# Shaping a minibinder for a META domain-containing protein

Our target is a META domain-containing protein from Tateyamaria, possibly just one domain of it: MSAGATDPATQLQGTWTLTKVGDAPVPDGMTATMSVNAGQISFDLGCNTINAVPMFGPTFVRFRDVVSTKMGCPPDVAALEAQLMDALGRIDAMQVGVGDTLSFYDGLNAIQLGAQRAAP

Our starting design is a helical minibinder of 94 residues: SEEEFKRLARELIRDILALLDDPEAFWENAGEYYKRANRLARLYSKLPIAVEVSKEIIDIVDDVVVSLEGSEEEQRKAREEARERLEKALARVQ

Predicted complex (target, then binder):
């Protein structure tokens, strides 16, 4: 890692509540989380568990080895999980911002995943 | 337009090909390649060829980047495979 204690991998550790997946906010009443532990990220949108491995480069972040369990899901959750899978393929950058906000961006610098660090 | 997409795609593919044999330079430029490919997929999203080629480019860059953690032999194999795939993509956008 070229960065010190504030590098992206360290900044991401812990649990985050997703606020945006793809081009739309996470619907009210739906809890979607992202848990980061030791170089692996797990997403839980209420049905399947989706895992990915982040790759951190000097000017990028990418997700690799994206896998999901194969449970049948309610339509609204299934749609959000599909948007997540699609967004993970487009993301190439990230930023941790003010107030423990987290944003992942695509090539048009559009936020494709937005999150807030979860309260303990 | 499709012709504008193809011109930009050719430029990107040629830039990537130019650095395949220089792992340090490739590592330093991979972020730009991702950004350019993702941009093409989004701006030309109504063109199936644009979506398909751009995703292939991203996948190729991913494979080369992952290989950089491996042995010299694994890196060489990844570069050989990437070159073949990039040349095929280039032919699609002539």

Let's walk across the site. The target's strands present a hydrophobic patch, Met55 and Phe60, with Pro58 on the loop between them. Nearby lie the charged Arg62, Arg64, Asp92 and Asp106, a helix carrying Arg90, and a loop from Gly107 to Asn109. The binder meets this surface with its second helix, through positions 27 to 43, and its third, around positions 62 to 66.

Every structure here is computed, and every change in binding is a model's judgment of the interface, never a measurement. Each candidate makes one swap in the running best, which at first is the starting design.

## Leucine in place of Gly31

We begin on the binder's second helix, where Gly31 just grazes the target's Thr59 and Phe60. Leucine here likely makes a far poorer binder than the running best. No reliable complex emerges, perhaps because the helix lies too close to the target to take a large side chain comfortably. We keep glycine.

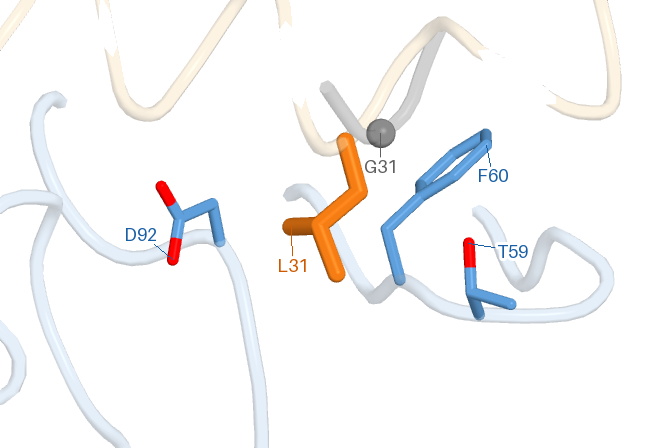
Leucine (orange) in place of the binder's Gly31 (gray), with the target's Thr59, Phe60 and Asp92 in blue. These views use one predicted model apiece and draw its polar contacts as dashes; some don't hold up in repeat predictions, and the text doesn't count them.

## Glutamine in place of Ala30

Next door, the binder's Ala30 rests on the target's Phe60. Following a swap to glutamine, the target is predicted to be bound far worse than by the running best. The binder's placement becomes uncertain. A long polar side chain probably fits badly where a methyl group meets an aromatic ring, and alanine stays.

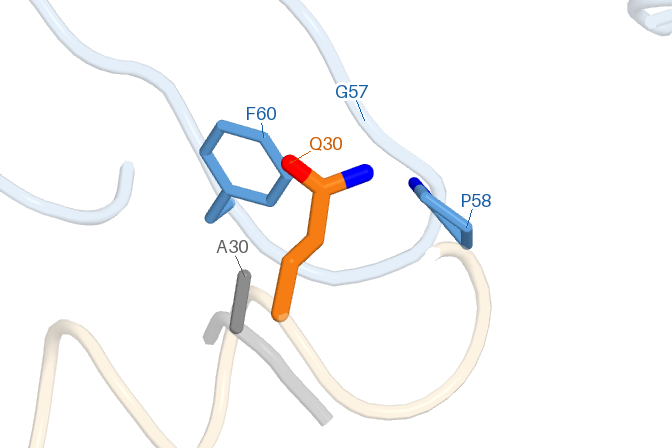
Glutamine in place of Ala30, with the target's Gly57, Pro58 and Phe60.

## Glutamine in place of Asn38

Farther along, the binder's Asn38 leans on the target's Arg90 and hydrogen-bonds to its backbone and to Asp92. With glutamine here, the complex is likely tighter than with the running best.

Gln38 keeps the Arg90 backbone bond, gives up Asp92, and both packs against the target's Gly107 and bonds to its backbone. The extra methylene seems to let the amide span two stretches of backbone. Elsewhere, the binder's Trp27 picks up the target's Phe56, while its Lys35, Arg42 and Leu43 let go of Asn109, Asp106 and Leu108, respectively. We carry Gln38 forward.

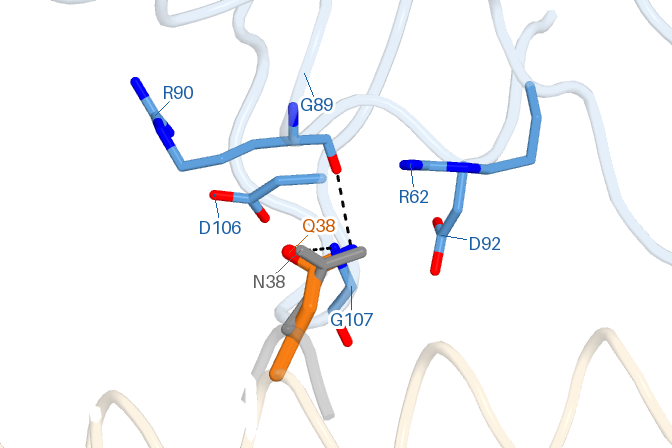
Glutamine in place of Asn38, with target residues including Arg90, Asp92 and Gly107.

## Proline in place of Gly31

Now proline replaces the binder's Gly31, which still brushes the target's Thr59 and Phe60. Predicted binding suffers badly, and the model cannot settle on a complex. Proline lacks the backbone hydrogen that a helix uses for bonding, so it may distort this stretch as well as crowd it. Glycine remains.

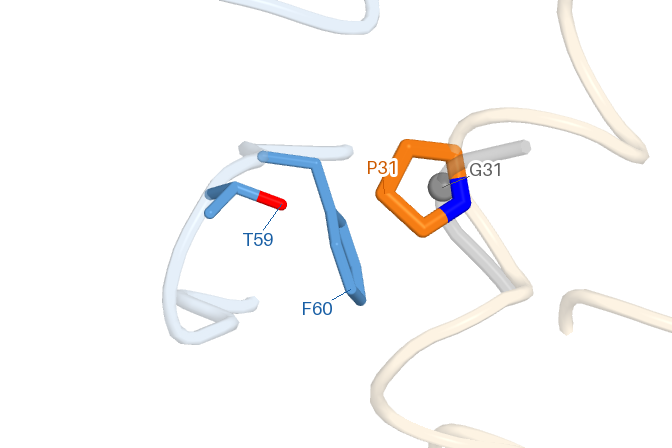
Proline in place of Gly31, beside the target's Thr59 and Phe60.

## Methionine in place of Trp27

Trp27, on the binder's second helix, lies across the target's Phe56, Gly57, Pro58 and Phe60. Methionine here likely gives a better binder than the running best. Met27 touches only Pro58 and Phe60, while the binder's Asp62 gains packing against the target's Met55. A slimmer, flexible hydrophobic group may let the helices seat more comfortably. This becomes the running best.

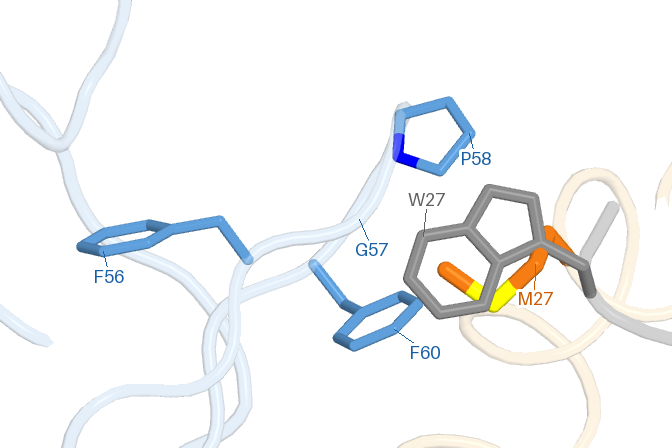
Methionine in place of Trp27, with the target's Phe56, Gly57, Pro58 and Phe60.

## Alanine in place of Val66

Over on the third helix, the binder's Val66 now presses against the target's Met55 and Arg64. After a swap to alanine, we expect the target to be bound better than by the running best. Ala66 hardly reaches either residue, so added contact here cannot explain the gain; perhaps the branched valine is in the way. Ala66 joins Met27 and Gln38.

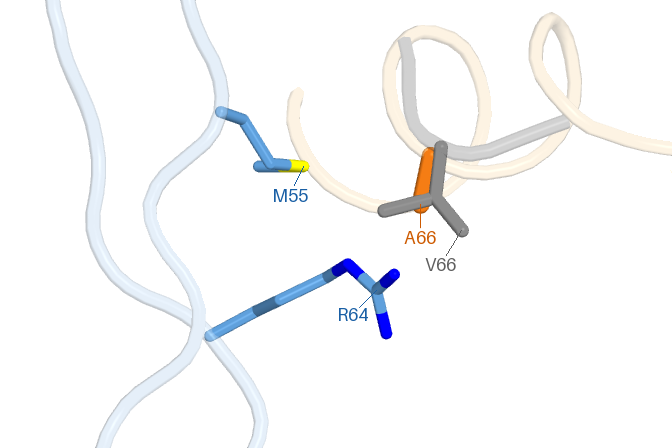
Alanine in place of Val66, with the target's Met55 and Arg64.

## Leucine in place of Val65

Its neighbour Val65 sits against the target's Met55 and Phe60. The complex bearing leucine here is likely looser than with the running best. Leu65 has the same partners, so the contacts offer no explanation, though the added bulk may be awkward. We keep valine.

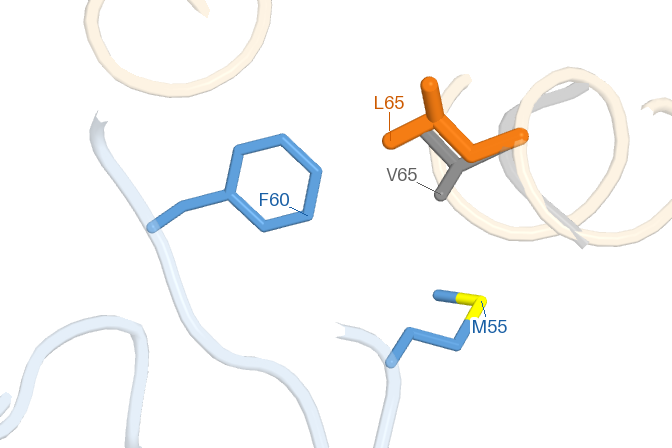
Leucine in place of Val65, with the target's Met55 and Phe60.

## Leucine in place of Asp62

A turn away, the binder's Asp62 touches the target's Met55 and forms a salt bridge with the target's Arg62. With leucine, modelled binding suffers greatly, and no dependable arrangement appears. Leucine might suit methionine, but it presumably leaves the arginine without its partner. Aspartate stays.

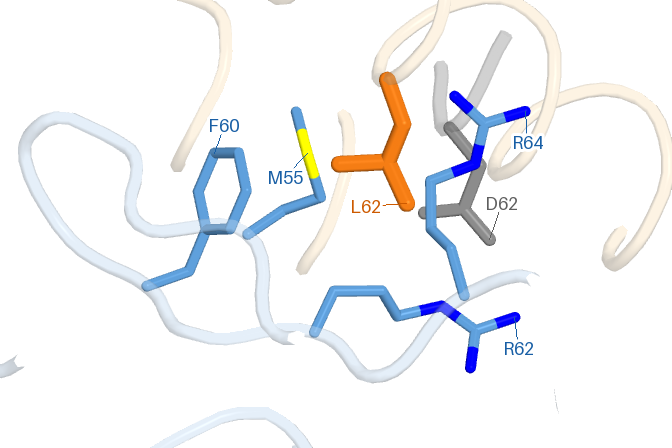
Leucine in place of Asp62, with the target's Met55, Phe60, Arg62 and Arg64.

## Arginine in place of Tyr34

Tyr34, on the binder's second helix, contacts the target's Phe60, Arg62 and Asp92. Arginine here likely makes a much poorer binder than the running best. The model cannot place it with confidence. The swap probably costs broad aromatic packing and brings a positive charge near Arg62, so we retain tyrosine.

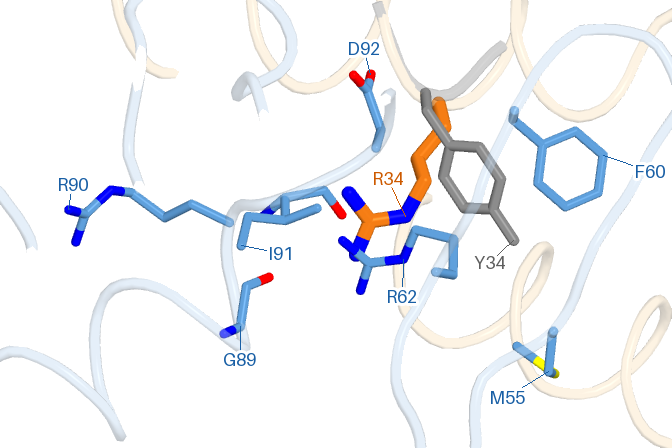
Arginine in place of Tyr34, laid onto the earlier design's pose, with target residues including Phe60, Arg62 and Asp92.

## Glycine in place of Ala66

The binder's Ala66 only skims the target's Met55 and Arg64. Following a swap to glycine, the target is predicted to be bound about as well as by the running best. Gly66 keeps just a faint touch on Met55, suggesting that the methyl group contributes little. We continue with alanine.

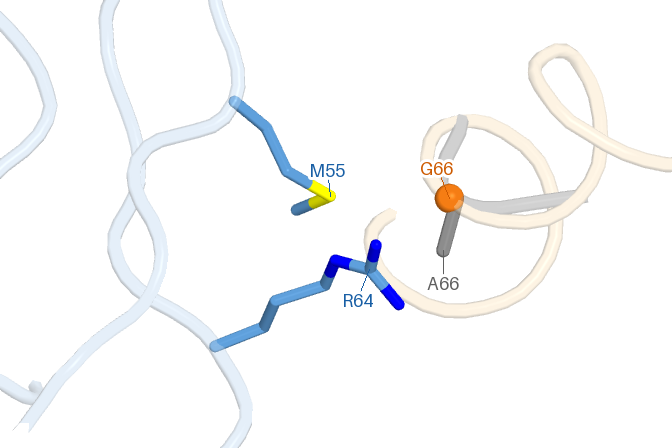
Glycine in place of Ala66, with the target's Met55 and Arg64.

## Glutamate in place of Asp62

We return to the binder's Asp62, against the target's Met55 and paired with its Arg62, and put in glutamate. This complex is likely far looser than with the running best.

Yet Glu62 keeps both interactions, and the binder's Gln38 even adds a hydrogen bond to the target's Asp92. The contacts don't explain the drop. Possibly the longer side chain makes the bridge with poorer geometry. We stay with aspartate.

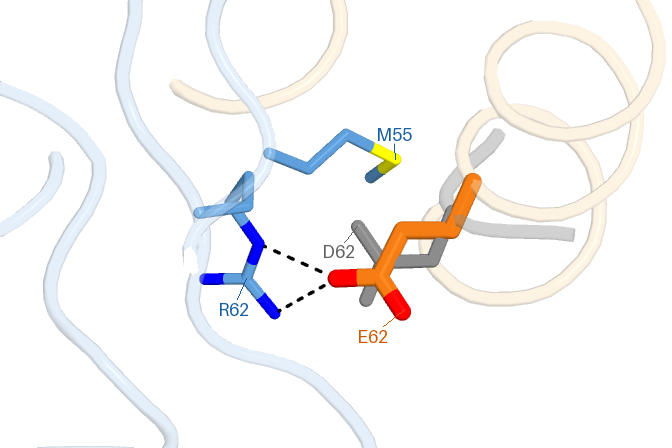
Glutamate in place of Asp62, with the target's Met55 and Arg62.

## Glutamine in place of Asp62

What about glutamine for that same aspartate, facing the target's Met55 and Arg62? Computed binding falls sharply, with no trustworthy docking. A neutral amide can hydrogen-bond, but it offers neither aspartate's charge nor its short reach, and both may matter. The running best stands.

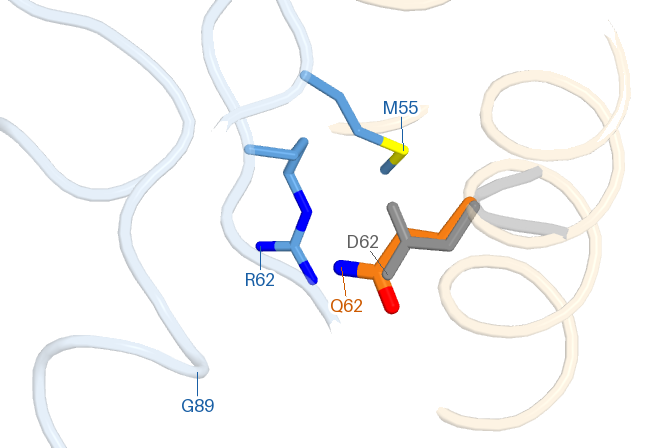
Glutamine in place of Asp62, laid onto the earlier design's pose, with the target's Met55, Arg62 and Gly89.

## Alanine in place of Val65

The binder's Val65 still meets the target's Met55 and Phe60. With alanine there, the candidate is likely on par with the running best. Ala65 holds Met55 and loses Phe60, so this position seems to accept shrinking more readily than growing. Valine is carried on.

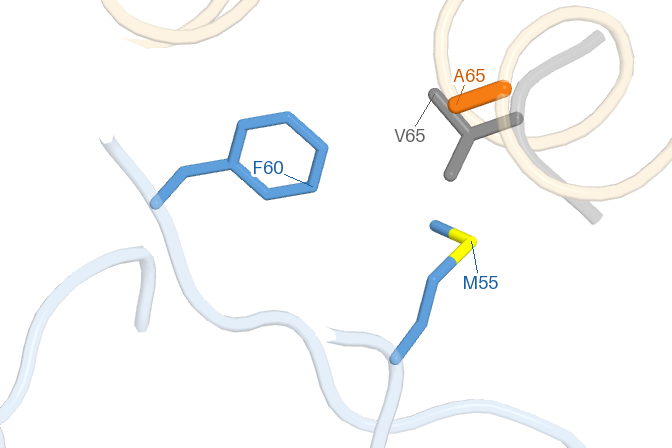
Alanine in place of Val65, with the target's Met55 and Phe60.

## Lysine in place of Asp62

Now lysine replaces the binder's Asp62, the partner of the target's Met55 and Arg62. We expect the target to be bound far worse than by the running best. No convincing complex forms in the model, plausibly because attraction to the arginine turns into repulsion. We drop the swap.

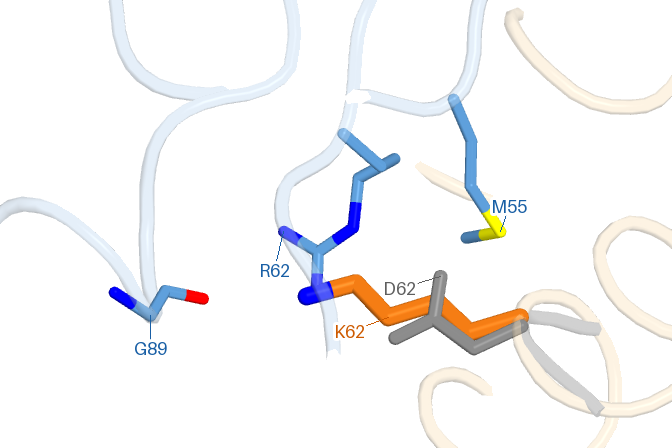
Lysine in place of Asp62, laid onto the earlier design's pose, with the target's Met55, Arg62 and Gly89.

## Leucine in place of Lys35

On the second helix, the binder's Lys35 makes a salt bridge with the target's Asp92 and lies against Gly107. With leucine, the complex is likely much looser than with the running best. Its structure is uncertain, but a hydrocarbon cannot pair with a carboxylate, which probably accounts for the loss. Lysine stays.

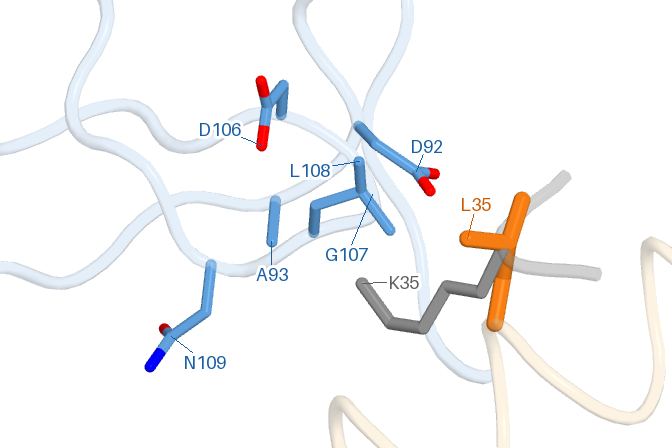
Leucine in place of Lys35, with target residues including Asp92, Asp106 and Gly107.

## Asparagine in place of Arg42

Two turns along, the binder's Arg42 rests on the target's Leu108. When asparagine takes over, predicted binding is essentially unaffected. Asn42 also reaches Leu108, which suggests that this contact needs neither length nor charge. The running best keeps arginine.

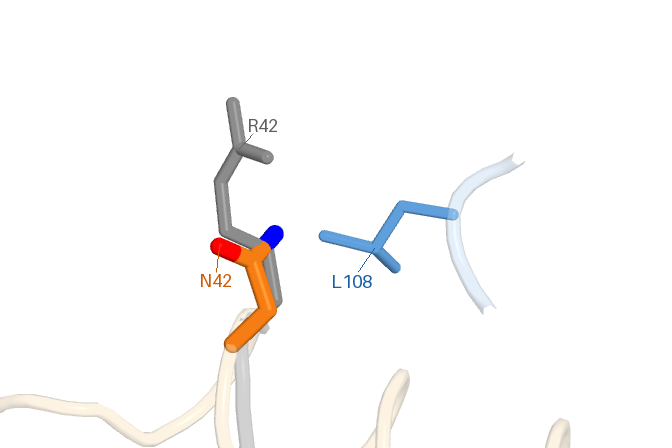
Asparagine in place of Arg42, beside the target's Leu108.

## Leucine in place of Gly31, in a new setting

With Met27, Gln38 and Ala66 present, the binder's Gly31 lightly touches the target's Thr59, Phe60 and Asp92. Leucine here likely gives a poorer binder than the running best.

This time the model does place the binder. Leu31 packs against all of those residues, and the binder's Lys35 adds packing on the target's Asp92 and a hydrogen bond to the Asp106 backbone. The extra contacts may come at the price of a close, relaxed fit. We keep glycine.

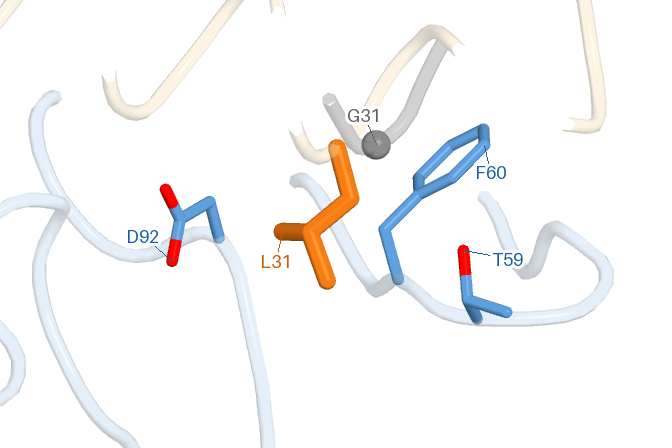
Leucine in place of Gly31, with the target's Thr59, Phe60 and Asp92.

## Tyrosine in place of Lys35

Consider again the binder's Lys35, bridging to the target's Asp92 and touching Gly107. Following a swap to tyrosine, the target is predicted to be bound far worse than by the running best. No clear binding mode emerges. A bulky, neutral ring apparently cannot stand in for the flexible, charged lysine, which we retain.

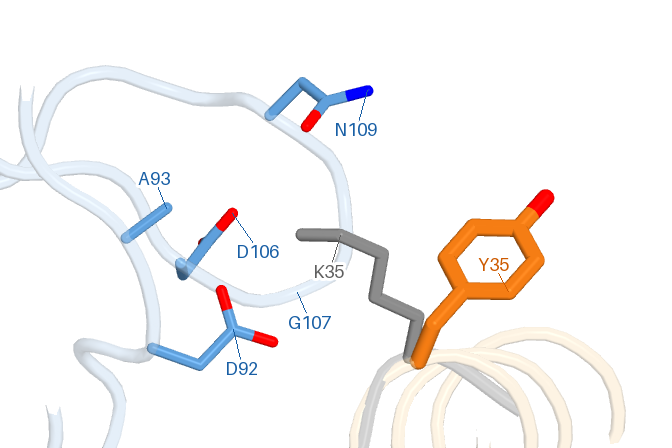
Tyrosine in place of Lys35, laid onto the earlier design's pose, with target residues including Asp92, Asp106 and Gly107.

## Methionine in place of Ala30

Here methionine replaces the binder's Ala30, whose methyl group meets the target's Phe60. The complex is likely far looser than with the running best, and its arrangement is unresolved. Since glutamine fares similarly, size looks like the problem more than polarity. Alanine remains.

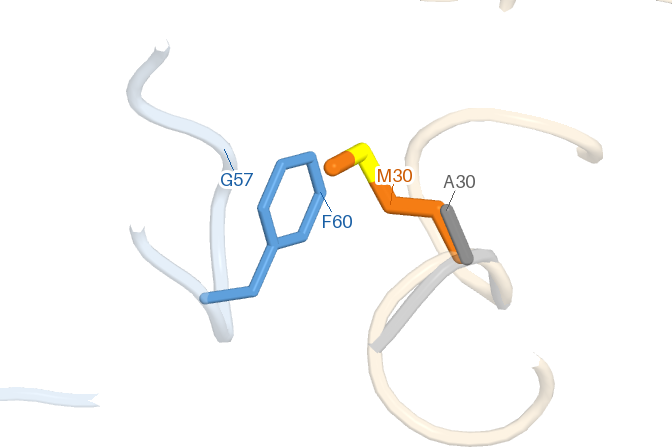
Methionine in place of Ala30, laid onto the earlier design's pose, with the target's Gly57 and Phe60.

## The design we arrive at

The overall best has methionine in place of Trp27, glutamine in place of Asn38 and alanine in place of Val66. It is predicted to bind far better than the starting design, and its interface is modelled with confidence.

Here is its sequence: SEEEFKRLARELIRDILALLDDPEAFMENAGEYYKRAQRLARLYSKLPIAVEVSKEIIDIVDDVVASLEGSEEEQRKAREEARERLEKALARVQ

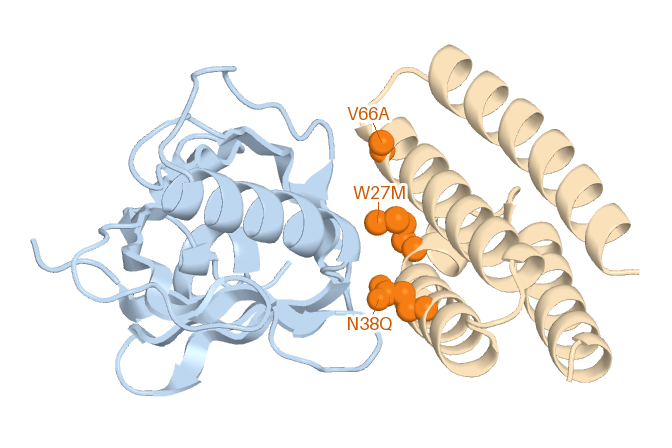
The whole final complex, with the target pale blue, the binder pale orange and the side chains that differ from the start as orange spheres.

## What this target wants from a binder

Around the target's Phe60, the predictions favor a close hydrophobic fit. From the binder, that means flexible methionine at 27, aromatic tyrosine at 34, and very small residues between them, alanine at 30 and glycine at 31.

They also favor precise polar partners: the binder's Lys35 for the target's Asp92, its Asp62 for the target's Arg62, and its Gln38 for the backbone of the target's Arg90 and Gly107. At binder position 62, even glutamate is no substitute.

Facing the target's Met55, modest side chains do best in the models: valine or alanine at 65, and alanine or glycine at 66. Binder position 42 takes arginine or asparagine against the target's Leu108. In the final model, the binder's Arg39 also touches Leu108 and its Glu69 pairs with the target's Arg64, though no candidate tests either.

The predictions argue against added bulk at binder positions 30, 31 and 65, proline at 31, arginine at 34, and giving up the charges at 35 and 62. They also caution us against chasing contacts for their own sake, since two of the three swaps we keep make a side chain smaller.